Biochemist: How does an antibody grip a surface where lysines and arginines are interspersed with acidic side chains, and little is hydrophobic? That is the problem posed by this site on a bacterial DUF2480 family protein.

The target sequence: MKTIFLDDFLINGILKEKAFNEKVNKLNWDEFIDKRVLIKGCTNVPVPTWAYLIITARLSQKAKRIYFGEIKRPIEIYNREKSND

The starting antibody Fv: VH: DVQLQESGPSLVKPSQTLSLTCSVTGDSIASDHWSWIRKFPGNRLEYMGFVAIDGKAYYNPSLKSRISITRDTSKNQYYLDLNSVTTEDTATYYCANRTRYYWGQGTLVTVSA VL: DIVLTQSPATLSVTPGNSVSLSCRASQSIEDELHWYQQKSHESPRLLIKYASELASGIPSRFSGSGSGTDFTLSINSVETEDFGMYFCQQGEGLIYTFGGGTKLEIK

Folding the sequences together gives this model.
């Protein structure tokens, strides 16, 4: 399972929208194709809602499953494998 | 239910282009990734490639110069073109949903003079 | 390329007995290993995904185990409907690879 650590997007301990968008645009999104991906929030700062929404929108075009939270208790938020027929 | 059905010629001459269509019902092809896979005589399976949700295609490097996978979302169909075929391309060809593991019934394509 | 080696090539079993099928990867693929069944004149059917997750609608007599390079498909109390070909597939790369298959046949 792949993990996106939102701590990697911090600049001086905060998430800055302009820098965040620049880093997001430079990611190799193809590495997430049909992967199970965890979005892990920041350890010491609150993550703004827009950061989660941006990452999730990008992942939904690539990933098979998207999880939110911690490695031990991930919350599944998206799963393209599931069909209600 | 999602169903996939391969269609196209069953016999192709060497050096020609093998062209197949996959018709999908029960789901929109615009919302997922869709594969072509072939099974050679002797039960060897080869993943040929897929077209992604965004319309970009990804190919097995062994086929890179010869293969094209495209789609038409208005017809809910996607396509395989394999150029310059030889008798070694004789196989049963399957279309498949990459994410949800649905396969078509398969179509045998024989390459012979 | 990630090479998957299945063994044995053919496995003969009396219905009611249990069997195990092996798949070995040439490099670690973590849990990115899936199992399919293919009967004569049918398309492949998914049995197990991510090494051990039972697919929807598959009987509980099927189970999978392993991680890294060594994987096993187990069938407890084989039924007559279980005879056919079994393939493993790795999902680690963008381009998937398959094992050579194991034929399960009646003894």
């Amino acid at each position: 399972m792949k993990t996106i650590f939102l701590d990697d997007f911090l600049i001086n301990g905060i998430l800055k929208e302009k820098a965040f968008n620049e880093k997001v645009n430079k990611l190799n999104w193809d590495e997430f194709i049909d992967k199970r991906v965890l979005i892990k929030g920041c350890t010491n700062v609150p993550v703004p809602t827009w950061a989660y929404l941006i990452i999730t929108a990008r992942l939904s075009q690539k990933a098979k499953r998207i999880y939110f939270g911690e490695i031990k208790r991930p919350i599944e938020i998206y799963n393209r494998e599931k069909s209600n027929d | 239910d999602v169903q996939l059905q391969e269609s196209g010629p069953s016999l192709v001459k060497p050096s020609q282009t093998l062209s197949l269509t996959c018709s999908v019902t029960g789901d929109s092809i615009a919302s997922d990734h869709w594969s072509w896979i072939r099974k050679f005589p002797g039960n060897r399976l080869e993943y040929m490639g897929f077209v992604a949700i965004d319309g970009k295609a990804y190919y097995n490097p062994s086929l890179k110069s010869r293969i094209s996978i495209t789609r038409d979302t208005s017809k809910n169909q996607y396509y395989l073109d394999l150029n310059s075929v030889t008798t070694e391309d004789t196989a049963t060809y399957y279309c498949a949903n990459r994410t949800r593991y649905y396969w078509g019934q398969g179509t045998l394509v024989t390459v012979s003079a | 390329d990630i090479v998957l080696t299945q063994s044995p090539a053919t496995l003969s079993v009396t219905p009611g007995n249990s069997v195990s099928l092996s798949c070995r990867a040439s490099q670690s693929i973590e849990d990115e290993l899936h199992w399919y069944q293919q009967k004569s004149h049918e398309s492949p059917r998914l049995l197990i995904k991510y090494a051990s997750e039972l697919a929807s609608g598959i009987p509980s007599r099927f189970s999978g185990s392993g991680s890294g390079t060594d994987f096993t498909l187990s069938i407890n109390s084989v039924e007559t409907e279980d005879f056919g070909m079994y393939f493993c597939q790795q999902g680690e790369g963008l381009i998937y690879t398959f094992g050579g298959g194991t034929k399960l046949e009646i003894k």

Structural biologist: Every complex here is a model, so the binding outcomes are predicted rather than measured. Numbering runs sequentially along each chain, without an antibody numbering scheme. At the start, the heavy chain covers target Asp30, Ile33, Asp34, Gln61, Lys62, Lys64, Arg80 and Glu81, while the light chain's contacts include target Lys35, Arg36 and Arg65.

Biochemist: What happens with heavy-chain Ile53 to Val, in CDR-H2?

Structural biologist: The mutant ranks about level with the start, which remains the running best. Isoleucine rests against target Gln61 and Arg80, and the shorter valine only grazes them. Target Arg80 also trades a hydrogen bond with heavy-chain Thr99 for one with the backbone of heavy-chain Ser31, which may compensate.

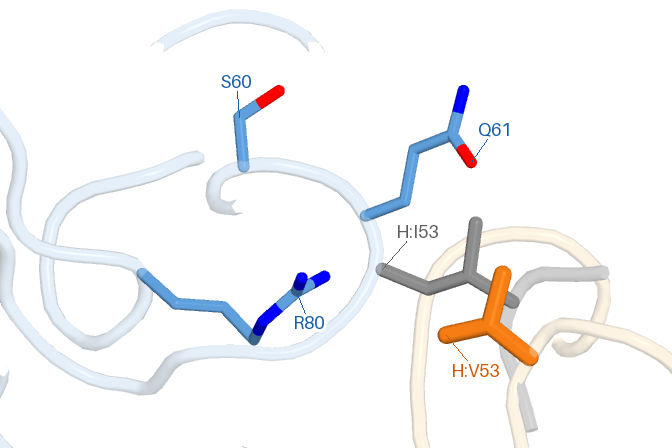
Heavy-chain Ile53 to Val near target Gln61 and Arg80, with the old side chain gray, the new one orange and target residues blue. Each close-up shows one of several predicted models, with close polar atoms joined by dashes; the text counts only contacts that most of the models share.

Biochemist: And heavy-chain Thr99 to Ser, in CDR-H3?

Structural biologist: It ranks higher and becomes the running best. Serine keeps threonine's hydrogen bonds to target Asp34 and Arg80 and its packing on Lys64, giving up only the packing on Arg80. No new contact explains the gain, though a hydroxyl may fit more easily here without the neighboring methyl.

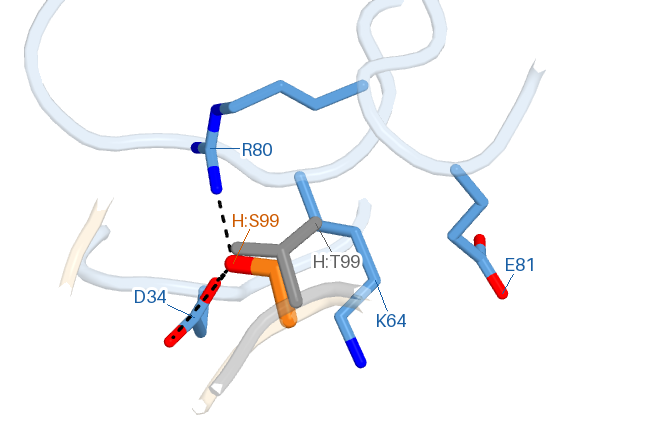
Heavy-chain Thr99 to Ser among target Asp34, Lys64 and Arg80.

Biochemist: With Ser99 carried forward, how about heavy-chain Asp32 to Asn in CDR-H1, plus heavy-chain Arg98 to Leu in CDR-H3?

Structural biologist: That pair ranks far lower. Asparagine removes an acid from the vicinity of target Asp34, but reduces the salt bridge with target Arg80 to a hydrogen bond. Leucine cannot replace arginine's salt bridge to Asp34 and hardly reaches it. Light-chain Glu92 also loses its salt bridge to target Lys35. Lost charge pairing is a plausible cause, but neither mutation is isolated.

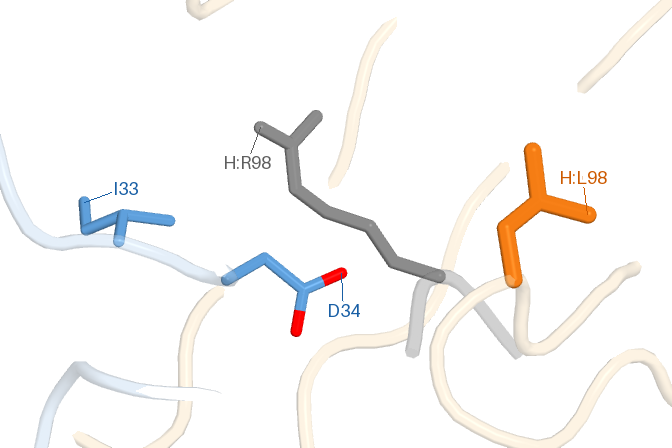
Heavy-chain Arg98 to Leu beside target Ile33 and Asp34.

Biochemist: Suppose heavy-chain Asp32 to Asn comes with heavy-chain Arg98 to Met instead?

Structural biologist: This ranks lower than the running best, though less drastically. The same salt bridges disappear, but the methionine's backbone makes a hydrogen bond to target Lys64. Since both mutants share Asn32, methionine appears better tolerated than leucine, perhaps because it is flexible and unbranched.

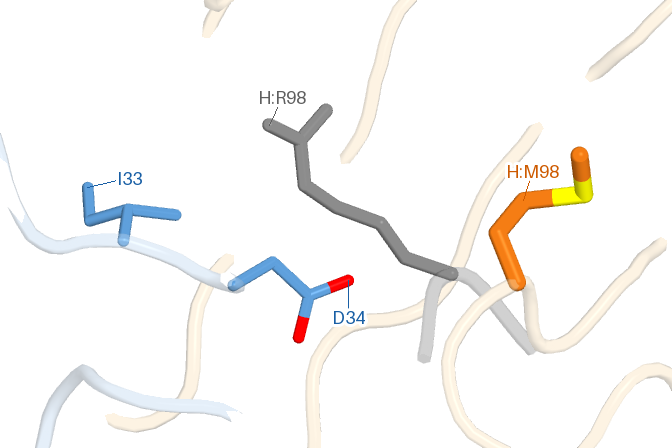
Heavy-chain Arg98 to Met beside target Ile33 and Asp34.

Biochemist: What does heavy-chain Arg100 to Phe do in CDR-H3?

Structural biologist: It drops the design far lower. Arginine lies against target Glu81, a natural neighbor for a positive side chain. With phenylalanine, the complex cannot be modeled reliably, so no specific new contact can be blamed.

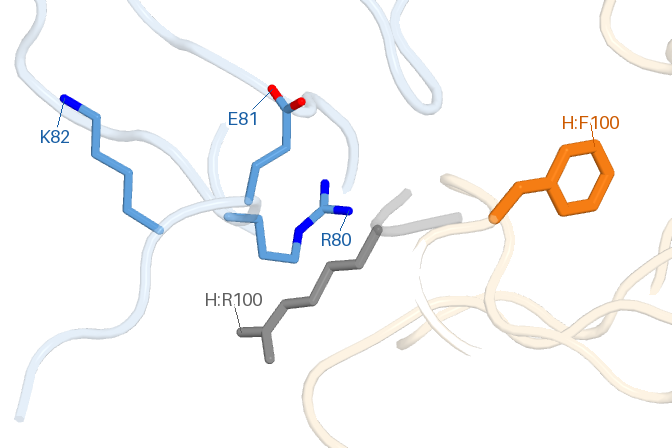
Heavy-chain Arg100 to Phe, laid onto the earlier design's pose, near target Arg80, Glu81 and Lys82.

Biochemist: Take heavy-chain Asp54 to Phe in CDR-H2, with light-chain Leu94 to Ile in CDR-L3.

Structural biologist: Together they rank much lower. The ring leans on target Lys62, where aspartate forms a salt bridge. Isoleucine, branched nearer the backbone, only brushes target Asp30 and Ile33, whereas leucine sits against Ile33. Either loss could be responsible.

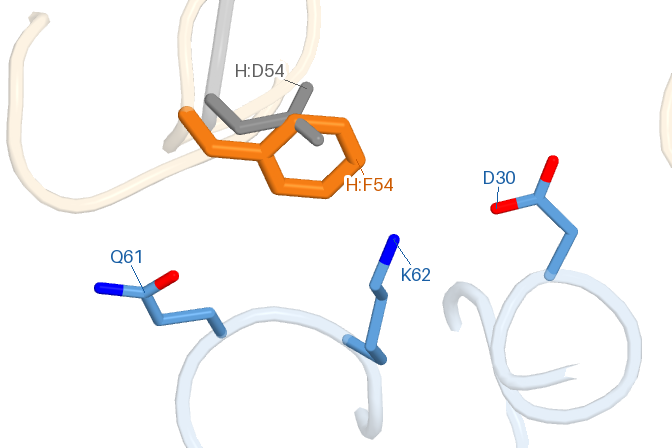
Heavy-chain Asp54 to Phe near target Asp30, Gln61 and Lys62.

Biochemist: How does light-chain Tyr50 to Thr fare, in CDR-L2?

Structural biologist: Its rank is essentially unchanged, and the running best stands. Tyrosine packs against target Arg36 and Arg65 and hydrogen-bonds to Lys64, while threonine just skims Arg36. Heavy-chain Tyr101 also lets go of Lys64, and light-chain Glu53 of Arg65. New packing on target Asp34 by heavy-chain His33 and Ser99 may offset those losses.

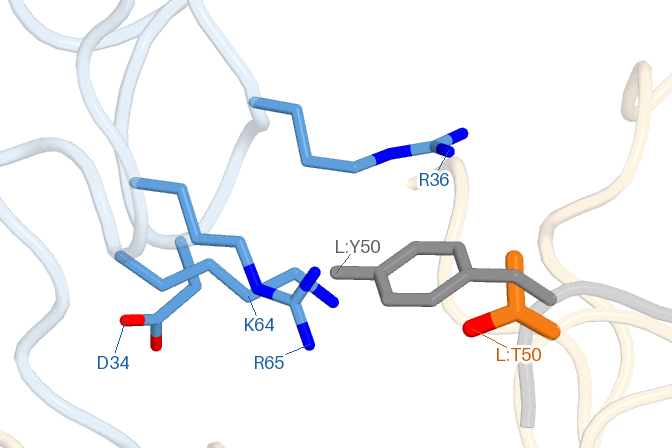
Light-chain Tyr50 to Thr near target Arg36, Lys64 and Arg65.

Biochemist: What about heavy-chain Lys56 to Arg, in CDR-H2?

Structural biologist: It ranks neither higher nor lower to any real extent, so lysine stays. The salt bridge to target Asp30 goes, and arginine ends up near the similarly charged target Lys62. That looks unfavorable, and the contacts leave the tie unexplained.

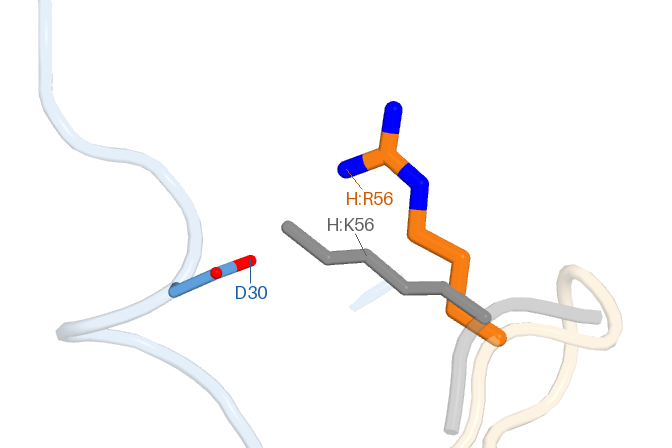
Heavy-chain Lys56 to Arg beside target Asp30.

Biochemist: And heavy-chain Ser99 to Lys?

Structural biologist: Far lower than the running best. Lysine packs against target Asp34 and Lys64 but loses serine's hydrogen bonds to Asp34 and Arg80, and light-chain Glu53 separates from target Arg65. A long cation probably fits poorly between Lys64 and Arg80, even with an acid nearby.

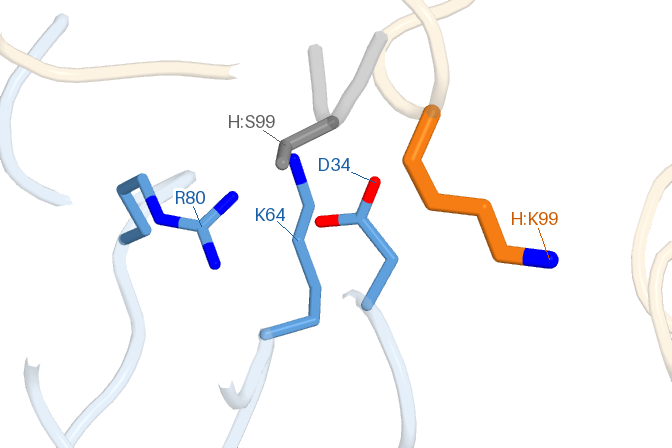
Heavy-chain Ser99 to Lys among target Asp34, Lys64 and Arg80.

Biochemist: What comes of heavy-chain Ile53 to Arg with heavy-chain Arg98 to Pro?

Structural biologist: The mutant ranks far lower. Arg53 adds hydrogen bonds to target Gln61 and the backbone of Ser60, but proline makes no lasting contact, leaving target Asp34 without its arginine. Heavy-chain His33 loses the backbone of target Lys62, and light-chain Glu92 loses target Lys35. Proline may reshape the loop, though the mutations cannot be judged separately.

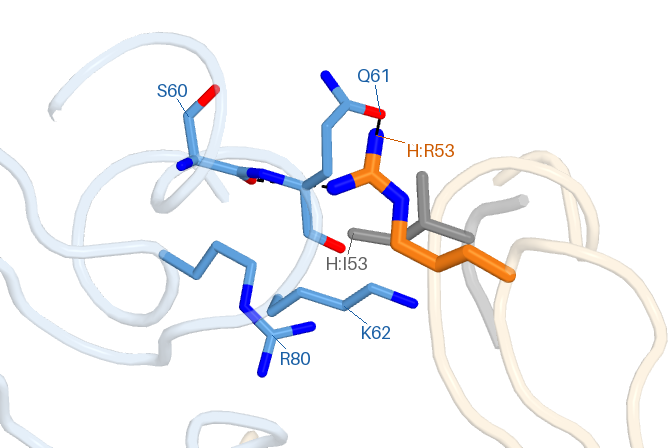
Heavy-chain Ile53 to Arg near target Ser60, Gln61, Lys62 and Arg80.

Biochemist: Consider heavy-chain Ile53 to Ser together with heavy-chain Ser99 to His.

Structural biologist: This combination also ranks much lower. Ser53 scarcely meets target Gln61, giving up isoleucine's packing. His99 presses on target Asp34, Lys64 and Arg80 without serine's hydrogen bonds. That echoes the lysine result, although the smaller residue at 53 may contribute.

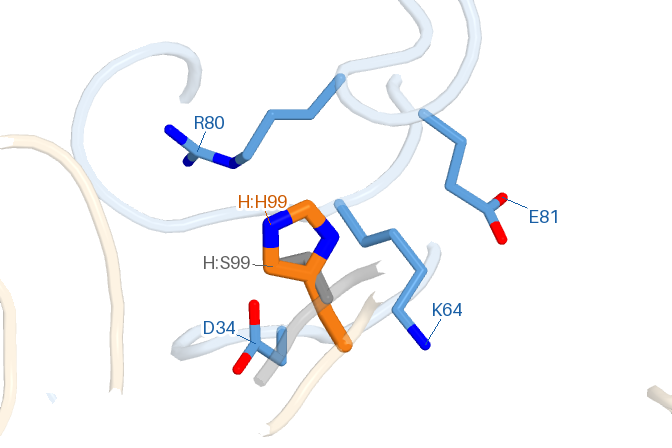
Heavy-chain Ser99 to His among target Asp34, Lys64 and Arg80.

Biochemist: What about heavy-chain Arg98 to Tyr by itself?

Structural biologist: It ranks far lower, and no trustworthy binding geometry emerges. Here the loss belongs to position 98 alone. Every replacement so far removes the positive charge facing target Asp34, which suggests that arginine's salt bridge helps anchor the complex.

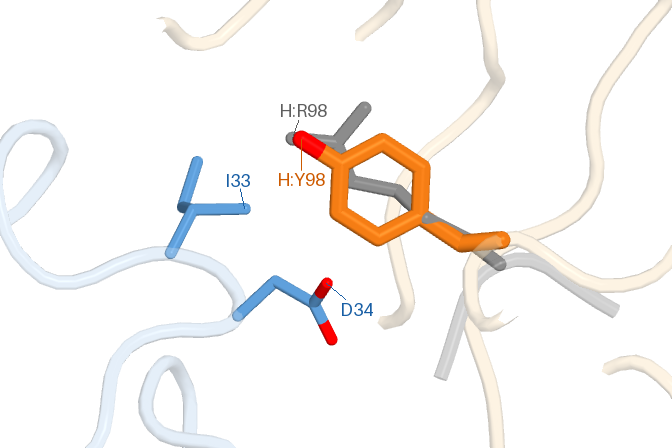
Heavy-chain Arg98 to Tyr beside target Ile33 and Asp34.

Biochemist: And heavy-chain Asp32 to Asn with light-chain Leu94 to Tyr?

Structural biologist: They fall far lower in rank, with the antibody's placement left uncertain. The mutations remove the acid paired with target Arg80 and put a bulky ring where leucine meets target Ile33. Without a dependable model, I cannot say which matters more.

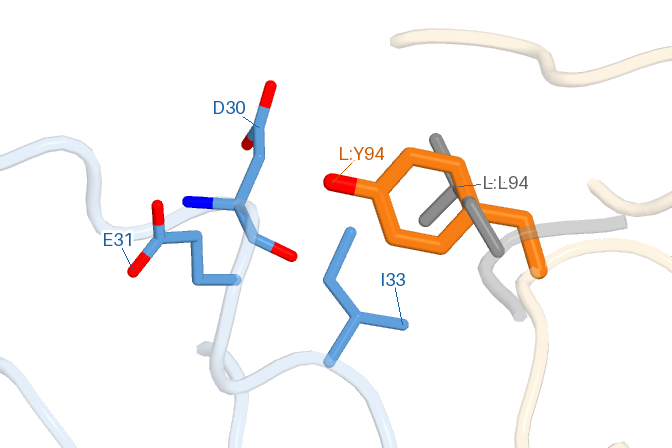
Light-chain Leu94 to Tyr near target Asp30, Glu31 and Ile33.

Biochemist: How do heavy-chain Ser99 to Glu and light-chain Tyr50 to Ile do together?

Structural biologist: They rank far lower. Glutamate gains a salt bridge to target Lys64, but crowds the negative Asp34 and loses serine's hydrogen bonds. Ile50 makes only glancing contact with target Arg36, and heavy-chain His33, Ile53 and Tyr101 each lose an interaction. Since threonine is tolerated at light-chain 50, I suspect the glutamate, though this pair cannot prove it.

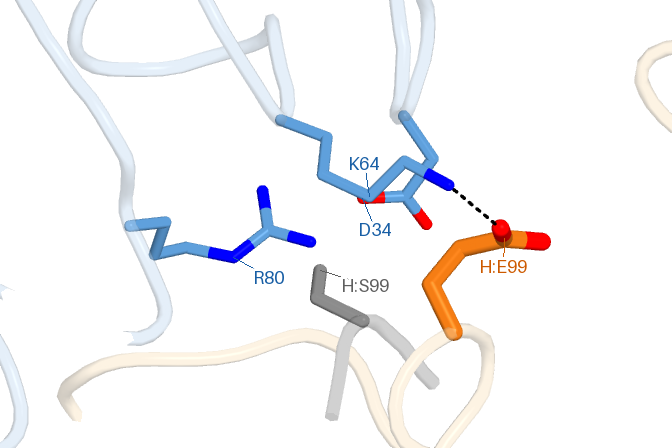
Heavy-chain Ser99 to Glu among target Asp34, Lys64 and Arg80.

Biochemist: What is the effect of light-chain Leu94 to Pro alone?

Structural biologist: The design ranks lower. Proline gives up leucine's hold on target Ile33, and the hydrogen bonds from heavy-chain Ser99 to target Asp34 and light-chain Tyr50 to target Lys64 vanish too. Leucine's reach and shape seem to suit this hydrophobic spot, though proline could also disturb the backbone.

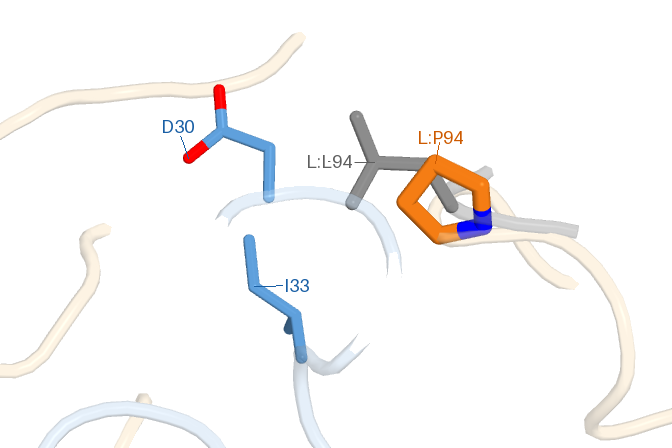
Light-chain Leu94 to Pro near target Asp30 and Ile33.

Biochemist: What about heavy-chain Asp32 to Ser with light-chain Tyr50 to Phe?

Structural biologist: This mutant ranks higher and takes over as the running best. Serine gives up the salt bridge to target Arg80, but removes a negative charge near target Asp34. Phenylalanine loses the hydrogen bond to target Lys64 and packs against it instead, along with Arg36 and Arg65. Arg80 exchanges its hydrogen bond with heavy-chain Ser99 for packing, and bonds to the backbone of heavy-chain Ser31. Heavy-chain Tyr101 settles against target Glu81. Less repulsion and better packing may both help, but neither mutation can take the credit alone.

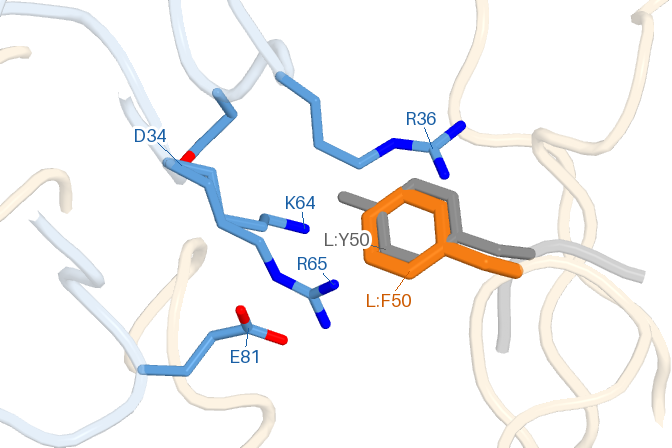
Light-chain Tyr50 to Phe near target Arg36, Lys64 and Arg65.

Biochemist: Keeping both of those, what does light-chain Lys49 to Gly do in the framework?

Structural biologist: The rank hardly moves, and lysine is retained. It forms a salt bridge with target Glu81 but also sits near the positive Arg65. Glycine engages neither, so the lost attraction and relieved repulsion may cancel.

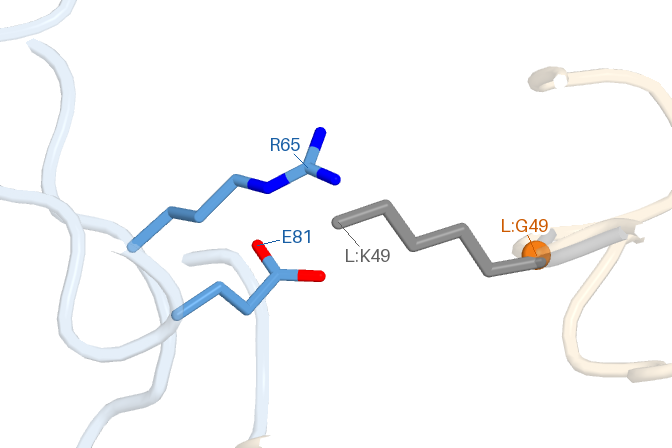
Light-chain Lys49 to Gly near target Arg65 and Glu81.

Biochemist: And light-chain Glu30 to Gln in CDR-L1, with light-chain Glu92 to Lys in CDR-L3?

Structural biologist: They rank on a par with the running best, which stays. Position 30 loses only a faint contact with target Met1. Lys92 forfeits the salt bridge to target Lys35 but preserves the backbone hydrogen bond, which may matter more than the charge.

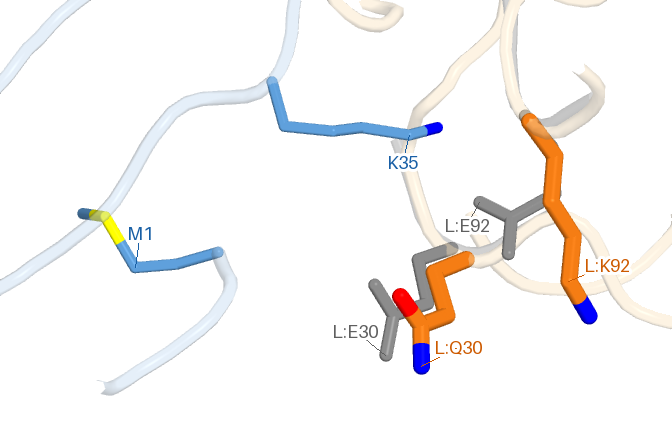
Light-chain Glu92 to Lys and Glu30 to Gln near target Met1 and Lys35.

Biochemist: Which design comes out best overall?

Structural biologist: The one carrying heavy-chain Asp32 to Ser, heavy-chain Thr99 to Ser and light-chain Tyr50 to Phe. It ranks far higher than the start, with a confidently predicted interface.

Its sequence: VH: DVQLQESGPSLVKPSQTLSLTCSVTGDSIASSHWSWIRKFPGNRLEYMGFVAIDGKAYYNPSLKSRISITRDTSKNQYYLDLNSVTTEDTATYYCANRSRYYWGQGTLVTVSA VL: DIVLTQSPATLSVTPGNSVSLSCRASQSIEDELHWYQQKSHESPRLLIKFASELASGIPSRFSGSGSGTDFTLSINSVETEDFGMYFCQQGEGLIYTFGGGTKLEIK

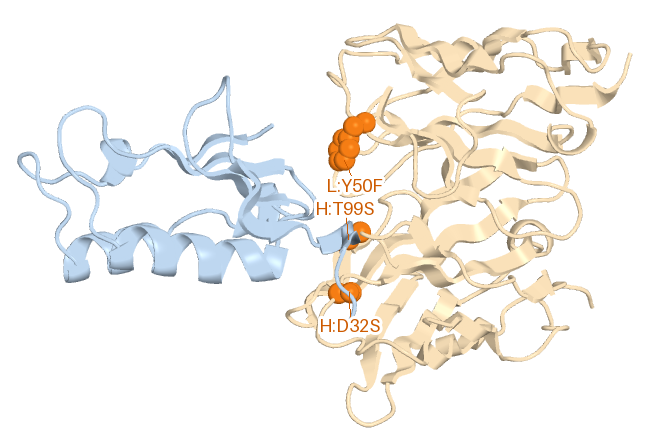
The whole final complex, with the target pale blue, the binder pale orange and side chains that differ from the start as orange spheres.

Biochemist: So what does this target want from a binder?

Structural biologist: The predictions favor a CDR-H3 with heavy-chain Arg98 paired to target Asp34, a small hydroxyl side chain at 99, preferably serine, and Arg100 against target Glu81. They also favor light-chain Leu94 on target Ile33, alongside heavy-chain Phe50 and Tyr58, which are never varied. Heavy-chain Ser32 and light-chain Phe50 are favored as a pair, with the ring lying against the target's basic side chains.

Around that core, heavy-chain Asp54 meets target Lys62, and light-chain Asp31 and Glu32 meet target Arg36, though their individual worth is unknown. Other salt bridges, from heavy-chain Lys56 and light-chain Lys49 and Glu92, appear dispensable. The changes to avoid, in these models, are aromatic rings in place of the CDR-H3 arginines, large or charged side chains at heavy-chain 99, and proline at light-chain 94.